# Fitting a minibinder to a DUF982 protein

The site on this DUF982 domain-containing protein from Hyphomicrobiales poses a problem of mixed chemistry. A largely nonpolar helical surface is bordered by both acidic and basic side chains, so a binder must cover the greasy part while accommodating the charges around it.

Target sequence: MDYLHFFSPVRISRGQGHPVEEVDNVAEAMVFLRKWPTGRRGPVYQCALNCCAAALSGQMSAEEARKAFTGFARITRLLDDDMALPVAGENRADIYALRR

Starting binder, 75 residues: MKKPIELIREFLSELRKASEEDREDYREFFKLLKRILARSSYGDPEEYRELIRVFYEVDEAIEELDEKEKKRKSQ

Modelled complex:
Amino acid sequence: MDYLHFFSPVRISRGQGHPVEEVDNVAEAMVFLRKWPTGRRGPVYQCALNCCAAALSGQMSAEEARKAFTGFARITRLLDDDMALPVAGENRADIYALRR
Amino acid sequence: MKKPIELIREFLSELRKASEEDREDYREFFKLLKRILARSSYGDPEEYRELIRVFYEVDEAIEELDEKEKKRKSQ
Repeated sequence: MDYLHFFSPVRISRGQGHPVEEVDNVAEAMVFLRKWPTGRRGPVYQCALNCCAAALSGQMSAEEARKAFTGFARITRLLDDDMALPVAGENRADIYALRR
Repeated sequence: MKKPIELIREFLSELRKASEEDREDYREFFKLLKRILARSSYGDPEEYRELIRVFYEVDEAIEELDEKEKKRKSQ
């Protein structure tokens, strides 16, 4: 049975005055998205929401939903810098190449 | 939920407004978006054909923006 856990948590930084949050399954991603401001619910938000809903209904894997949620977080500048940076031994250049 | 075509057109509008720095994040997201929307439209041939046409529109828009940047930098 697929519990819908992410292979690794998505780390969210909402900025000033907020601790880093870890989102490590589809249900938590849905909670985050449902709290997102209505005036900022553009197409990237809607894609992420649709993917998480599809994963909950068994139409998509938890990892596909994680990728969509991560993309939403990246475009809206919510990803924590520690998540975007390589941990020891990872290739930082690939991260910068993707951004460019 | 919005229709796939409507989502892509709004996405293109945001892409055109994005800074050059942000554009690569949008390009990477569009690769994922194409796979997701193509899968969801599989059972409707007319919708699928229209979706593929709009995918080309976005790919062409991205290429156009990249070419403008290359020309501006080479002048």

All structures and binding effects here are computed, not measured.

At the start, the binder's first helix lies against target Pro43 and Val44. Its second helix runs from target Arg77, past Ile75, Ala68 and Cys47, to Glu64. Each step mutates the best design so far, called the template, and is compared with it.

## 1. S19P

If S19P is made, is binding predicted to suffer?

Result: No, it holds about steady. Neither serine nor proline at this binder loop position keeps a contact with the target, which may explain the tolerance. The template stays.

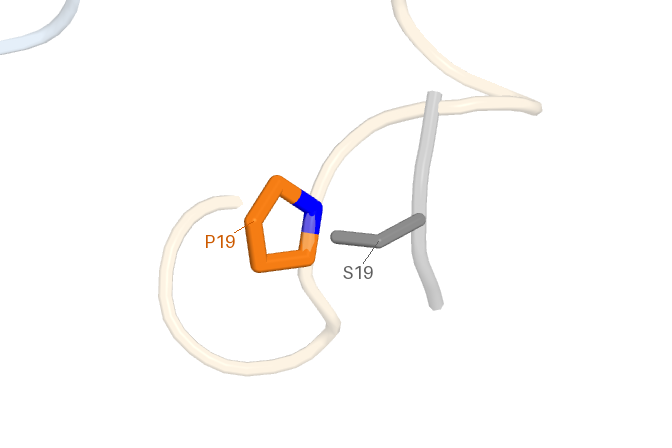
S19P has no target residue near enough to draw; close-ups show old side chains in gray, new ones in orange and target residues in blue. Each close-up shows one of several predicted models, with close polar atoms joined by dashes; the description keeps to bonds found in a majority of the models.

## 2. R35K

After R35K, is the binder expected to attach better?

Result: No, less well, so the template stays. Binder Arg35 has no steady contact, whereas lysine forms a salt bridge with target Glu64. Elsewhere, binder Phe11 leaves target Val44, and binder Asp25 swaps its bridge from target Arg77 to Arg74. A new charge pair does not guarantee an overall gain.

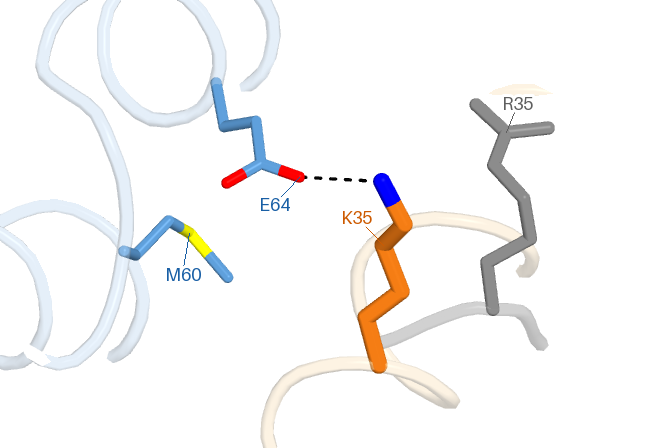
R35K beside target Met60 and Glu64.

## 3. E24D/Y26K

Does E24D/Y26K make a better binder in the model?

Result: Probably not; it looks far worse and is dropped. No reliable bound arrangement emerges. In the template, binder Glu24 has no steady contact, while Tyr26 rests on target Ile75. Replacing that ring with a charge may be costly, but the mutations are not separated.

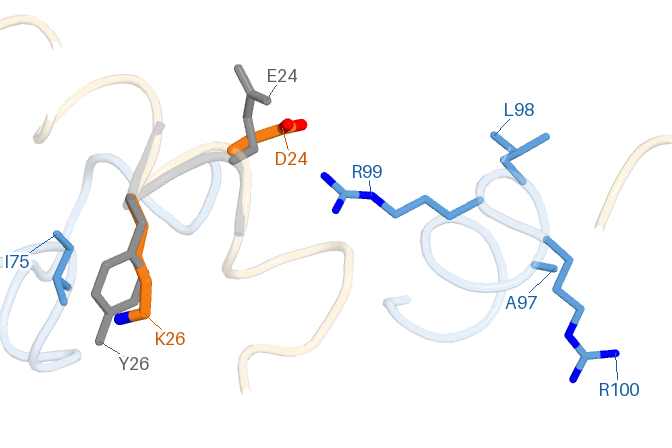
E24D/Y26K with target Ile75, Leu98 and Arg100.

## 4. R39I

What is the predicted net effect of R39I?

Result: A loss, and the template stays. Binder Arg39, in the second helix, pairs with target Glu64; isoleucine only grazes target Gln59. Losing the charge pair is a likely cause, though several distant contacts also go.

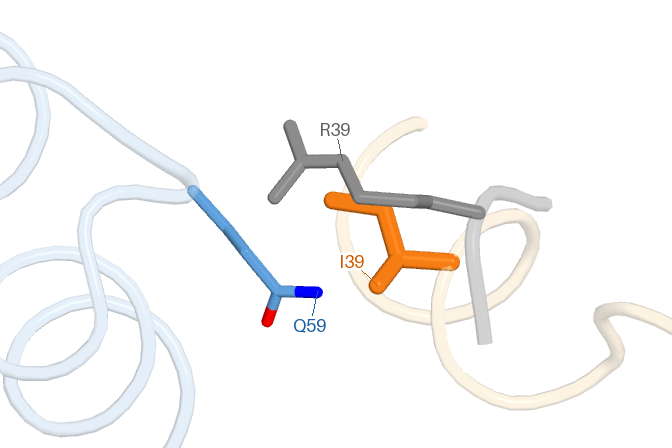
R39I near target Gln59, with the old binder overlaid on the new pose.

## 5. E14V

Is binding expected to suffer with E14V?

Result: Yes, severely, so it is rejected. Binder Glu14 lies against target Pro43, and with valine the complex cannot be placed confidently. Valine is shorter, uncharged and less comfortable in a helix; any of these could matter.

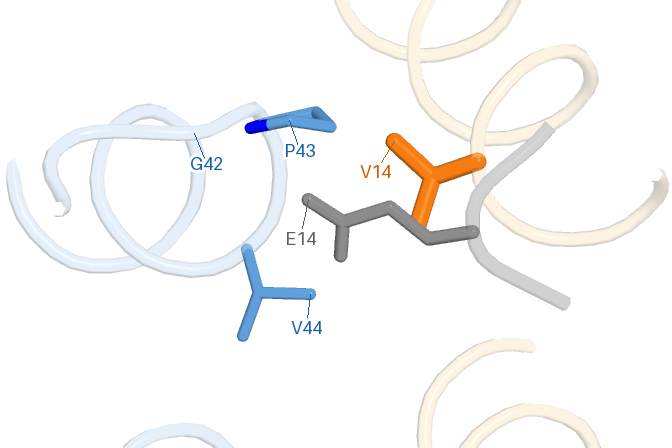
E14V with target Gly42, Pro43 and Val44.

## 6. E10F/F11A

Does the modelled binder attach better after E10F/F11A?

Result: No, far less well, and the template stays. Binder Glu10 and Phe11 both touch target Pro43, and Phe11 also reaches Val44. The variant has no dependable pose. A ring at the neighboring position apparently cannot replace the original pair.

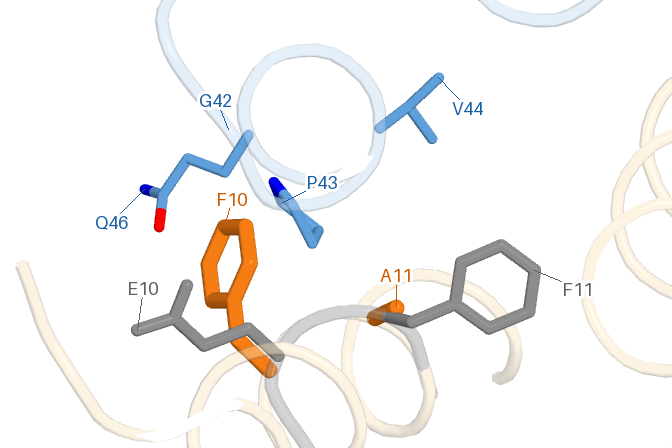
E10F/F11A overlaid on the template's pose, with target Pro43, Val44 and Gln46.

## 7. F11Y/E24F

Would F11Y/E24F improve the binder, by prediction?

Result: Probably not; it looks much worse and is discarded. Its placement is uncertain. Tyrosine adds a hydroxyl to the ring that meets nonpolar target Pro43 and Val44, while binder position 24, outside the contacts, turns greasy. Either could be responsible.

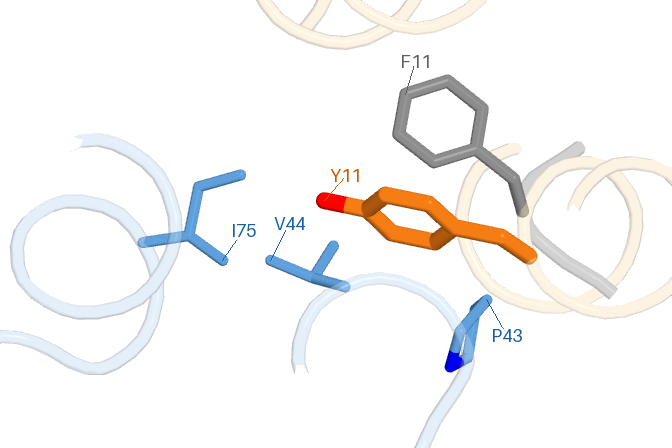
F11Y overlaid on the template's pose, with target Pro43, Val44 and Ile75.

## 8. F11N/E24Q/Y26N

What is the computed net effect of F11N/E24Q/Y26N?

Result: A large loss, leaving the template in place. No convincing complex forms. Small polar amides replace both binder rings, which plausibly uncovers target Pro43, Val44 and Ile75. A contribution from E24Q cannot be excluded.

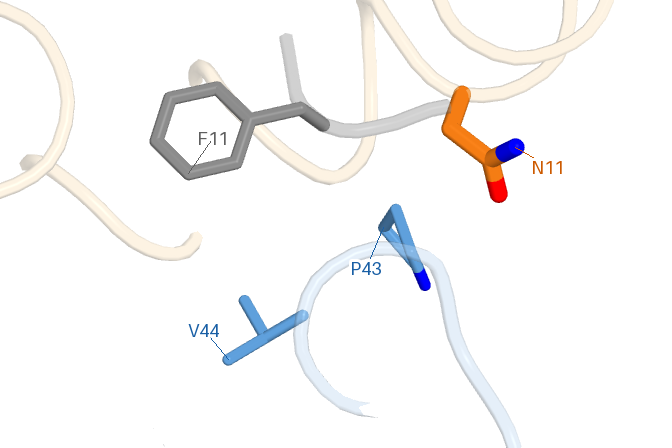
F11N overlaid on the template's pose, with target Pro43 and Val44.

## 9. E10D/D22E/F29Y

With E10D/D22E/F29Y, does predicted binding suffer?

Result: Yes, greatly, and the variant is dropped. Binder Phe29 sits among target Val44, Cys47, Ala68, Gly71 and Ile75, where a hydroxyl may be hard to bury. The other mutations alter the reach of the acids facing target Pro43 and Arg77. Without a trustworthy pose, the cause stays open.

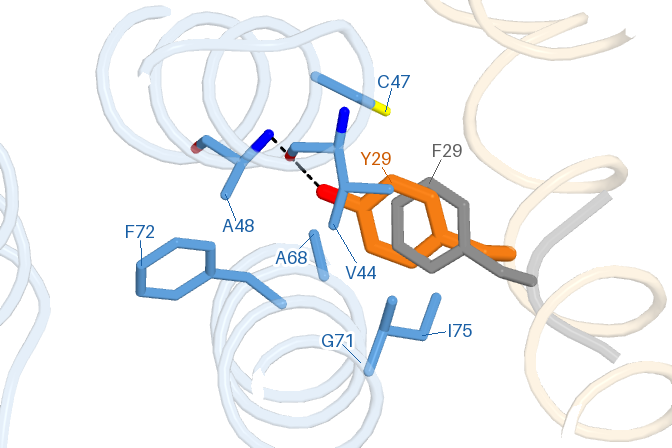
F29Y among target Val44, Cys47, Ala68, Gly71, Phe72 and Ile75.

## 10. M1Y

Is attachment expected to improve after M1Y?

Result: No, it weakens, and the template stays. At the binder's N-terminus, tyrosine touches target Asn50 just as methionine does. The distant bridge from binder Asp25 to target Arg77 disappears, but the local contacts offer no explanation.

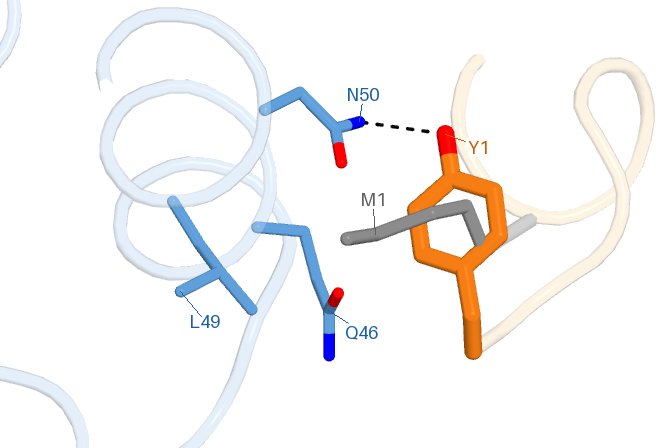
M1Y beside target Gln46, Leu49 and Asn50.

## 11. E28T

Does E28T make a better binder in the model?

Result: Probably, yes, and it becomes the template. Binder Glu28, in the second helix, has no steady contact, and threonine only brushes target Lys67. However, the binder shifts: its Glu21 pairs with target Arg77, Asp22 meets Ile75, and Asp25 moves its bridge from Arg77 to Arg74.

The gain may come from this reseating, which outweighs losing the contacts of binder Lys2 with target Gln46 and Phe11 with Val44.

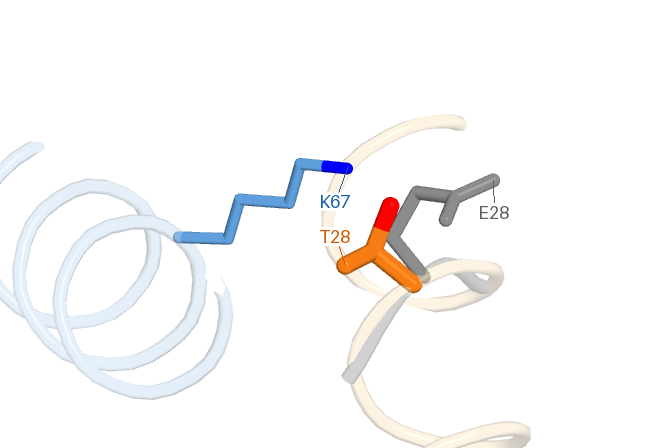
E28T near target Lys67, with the old binder overlaid on the new pose.

## 12. M1G/E10Y/E21D

What net effect is predicted for M1G/E10Y/E21D?

Result: A large loss, so the template stays. The model cannot settle on a complex. Glycine removes the side chain touching target Asn50, tyrosine adds bulk beside Pro43, and aspartate shortens the reach toward Arg77. Their individual costs are unknown.

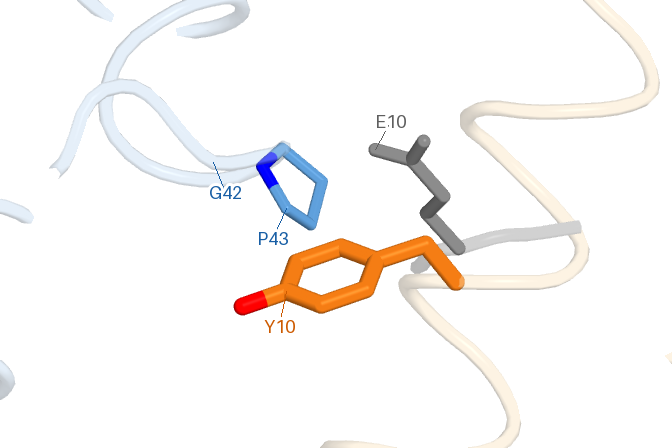
E10Y overlaid on the template's pose, with target Gly42 and Pro43.

## 13. E14I/L32I/I36W

Would modelled binding suffer from E14I/L32I/I36W?

Result: Yes, heavily, and the set is rejected. No reliable pose remains. Binder Leu32 and Ile36 both touch target Cys51, and tryptophan may crowd that area. E14I also resembles step 5, placing a beta-branched residue beside target Pro43.

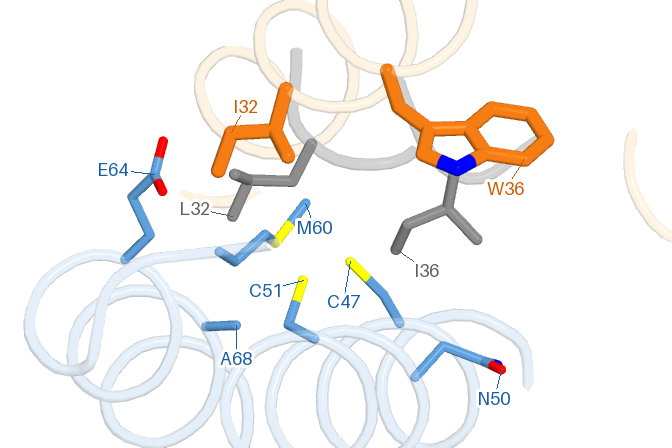
L32I/I36W overlaid on the template's pose, with target Asn50, Cys51, Met60 and Ala68.

## 14. F29L/R35K/I36L

After F29L/R35K/I36L, is the binder predicted to attach better?

Result: Yes, and all three enter the template. Binder Leu29 keeps target Val44, Cys47, Ala68 and Gly71 but gives up Phe72 and Ile75. Lys35 preserves the Met60 contact and Glu64 bridge that Arg35 has acquired. Leu36 retains only target Asn50, losing Cys51 and Met60.

The contacts do not explain the gain, though leucine's liking for helices may help. R35K is unfavorable alone in step 2, so its effect either depends on context or is outweighed here.

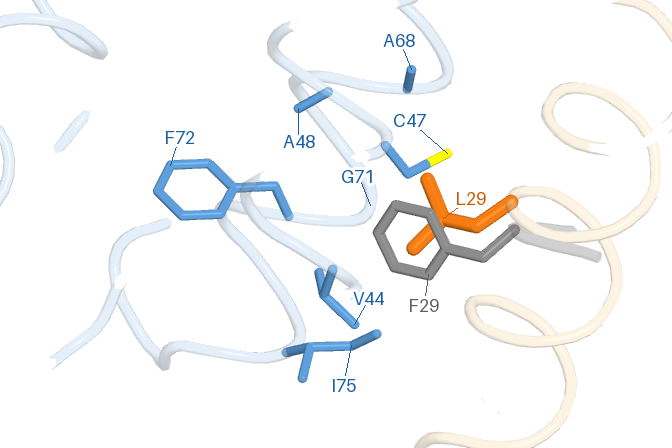
F29L among target Val44, Cys47, Ala68, Gly71, Phe72 and Ile75.

## 15. D22W/L36H/R39S

Is D22W/L36H/R39S expected to make the binder better?

Result: Probably not; it looks worse and is dropped. Binder Trp22 lies against target Arg74, Ile75 and Arg77 but cannot make aspartate's bridge to Arg77. His36 adds target Ala54, while Ser39 loses arginine's light touch on Gln59. Binder Asp25 also loses packing against target Gly71 and Arg74. Bulk may be a poor substitute for charge at this basic edge.

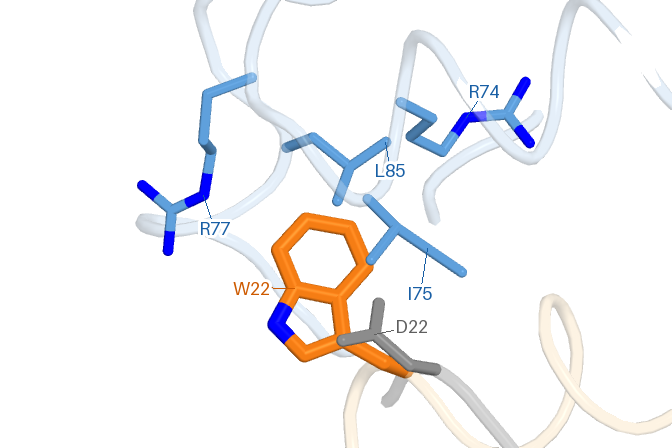
D22W with target Arg74, Ile75 and Arg77.

## 16. L32E/I62L

What is the computed net effect of L32E/I62L?

Result: A gain, giving a new template. Binder Glu32 keeps leucine's contacts with target Glu64, Lys67 and Ala68, loses Met60, and brings a like charge near Glu64. Position 62, in the binder's third helix, has no steady contact before or after.

Binder Arg39 regains its Glu64 bridge, Phe11 reaches target Cys47 as Leu29 leaves it, and Leu36 meets Ala54. Nearby positive charges may offset the repulsion, but neither mutation can be credited alone.

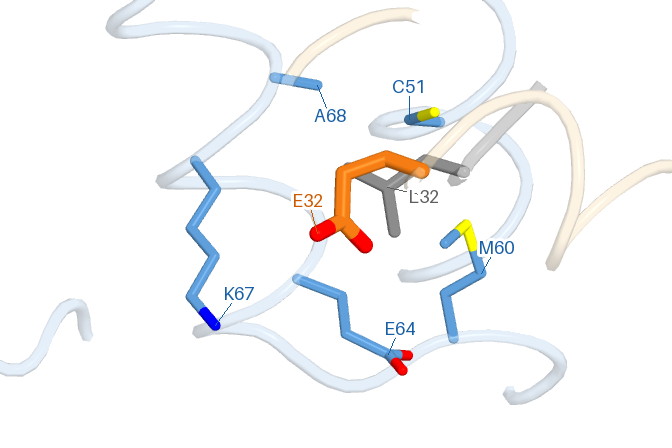
L32E among target Met60, Glu64, Lys67 and Ala68.

## 17. L7Q/R39I

If L7Q/R39I is made, is binding predicted to suffer?

Result: Yes, and the template stays. Binder Leu7 covers target Pro43 and Gln46, whereas glutamine only skims Asn50. Ile39 touches target Gln59 but forfeits arginine's hydrogen bond to that backbone and its bridge to Glu64. This agrees with step 4, though L7Q may share the cost.

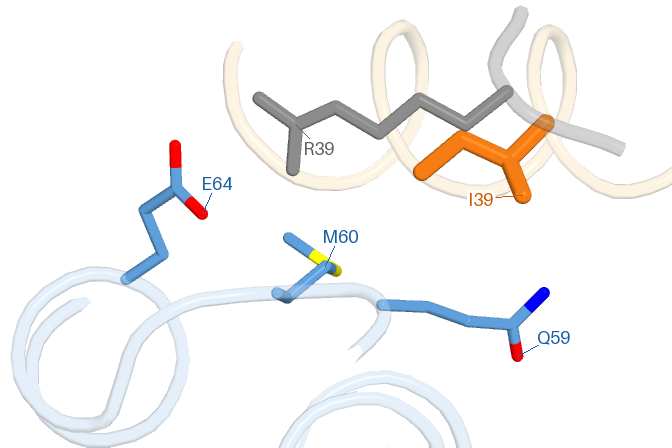
R39I with target Gln59, Met60 and Glu64.

## What the predictions favor

The best design comes from step 16 and carries E28T/F29L/L32E/R35K/I36L/I62L. It has a confidently modelled interface and is predicted to bind far better than the start.

Final sequence: MKKPIELIREFLSELRKASEEDREDYRTLFKELKKLLARSSYGDPEEYRELIRVFYEVDEALEELDEKEKKRKSQ

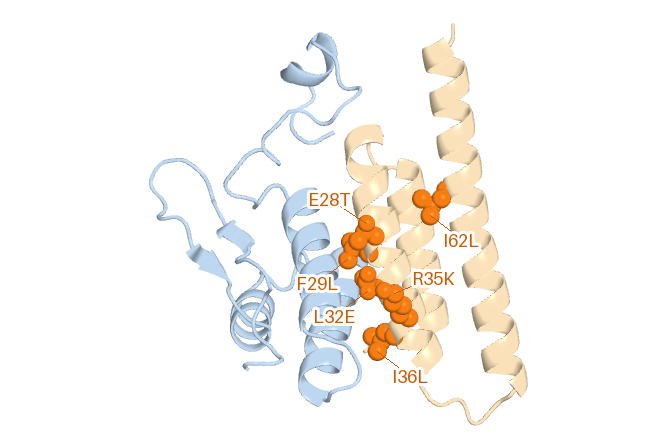
The final complex, with the target pale blue, the binder pale orange and side chains that differ from the start as orange spheres.

The predictions favor a nonpolar center. Binder Leu7 and Phe11, joined by Glu10 and Glu14, cover target Pro43. Binder Tyr26, Leu29 and Leu33 cover target Val44, Cys47, Ala68, Gly71 and Ile75, while Leu36 meets Asn50, Ala54 and Met60.

At the edges, they favor complementary charges: binder Glu21, Asp22 and Asp25 for target Arg74 and Arg77, and binder Lys35 and Arg39 for target Glu64. Threonine is preferred to glutamate at binder position 28, and Glu32 is accommodated despite its acidic neighbor. Binder Ser19 ends up hydrogen-bonded to the backbone of target Arg100, so its early tolerance of proline may no longer hold.

The clearest things to avoid are valine at binder position 14, loss of Arg39 and tyrosine at position 1. More polar replacements for binder Phe11, Tyr26 or Phe29, and aromatics at position 10, also fare poorly in the predictions, although they are tested only alongside other mutations.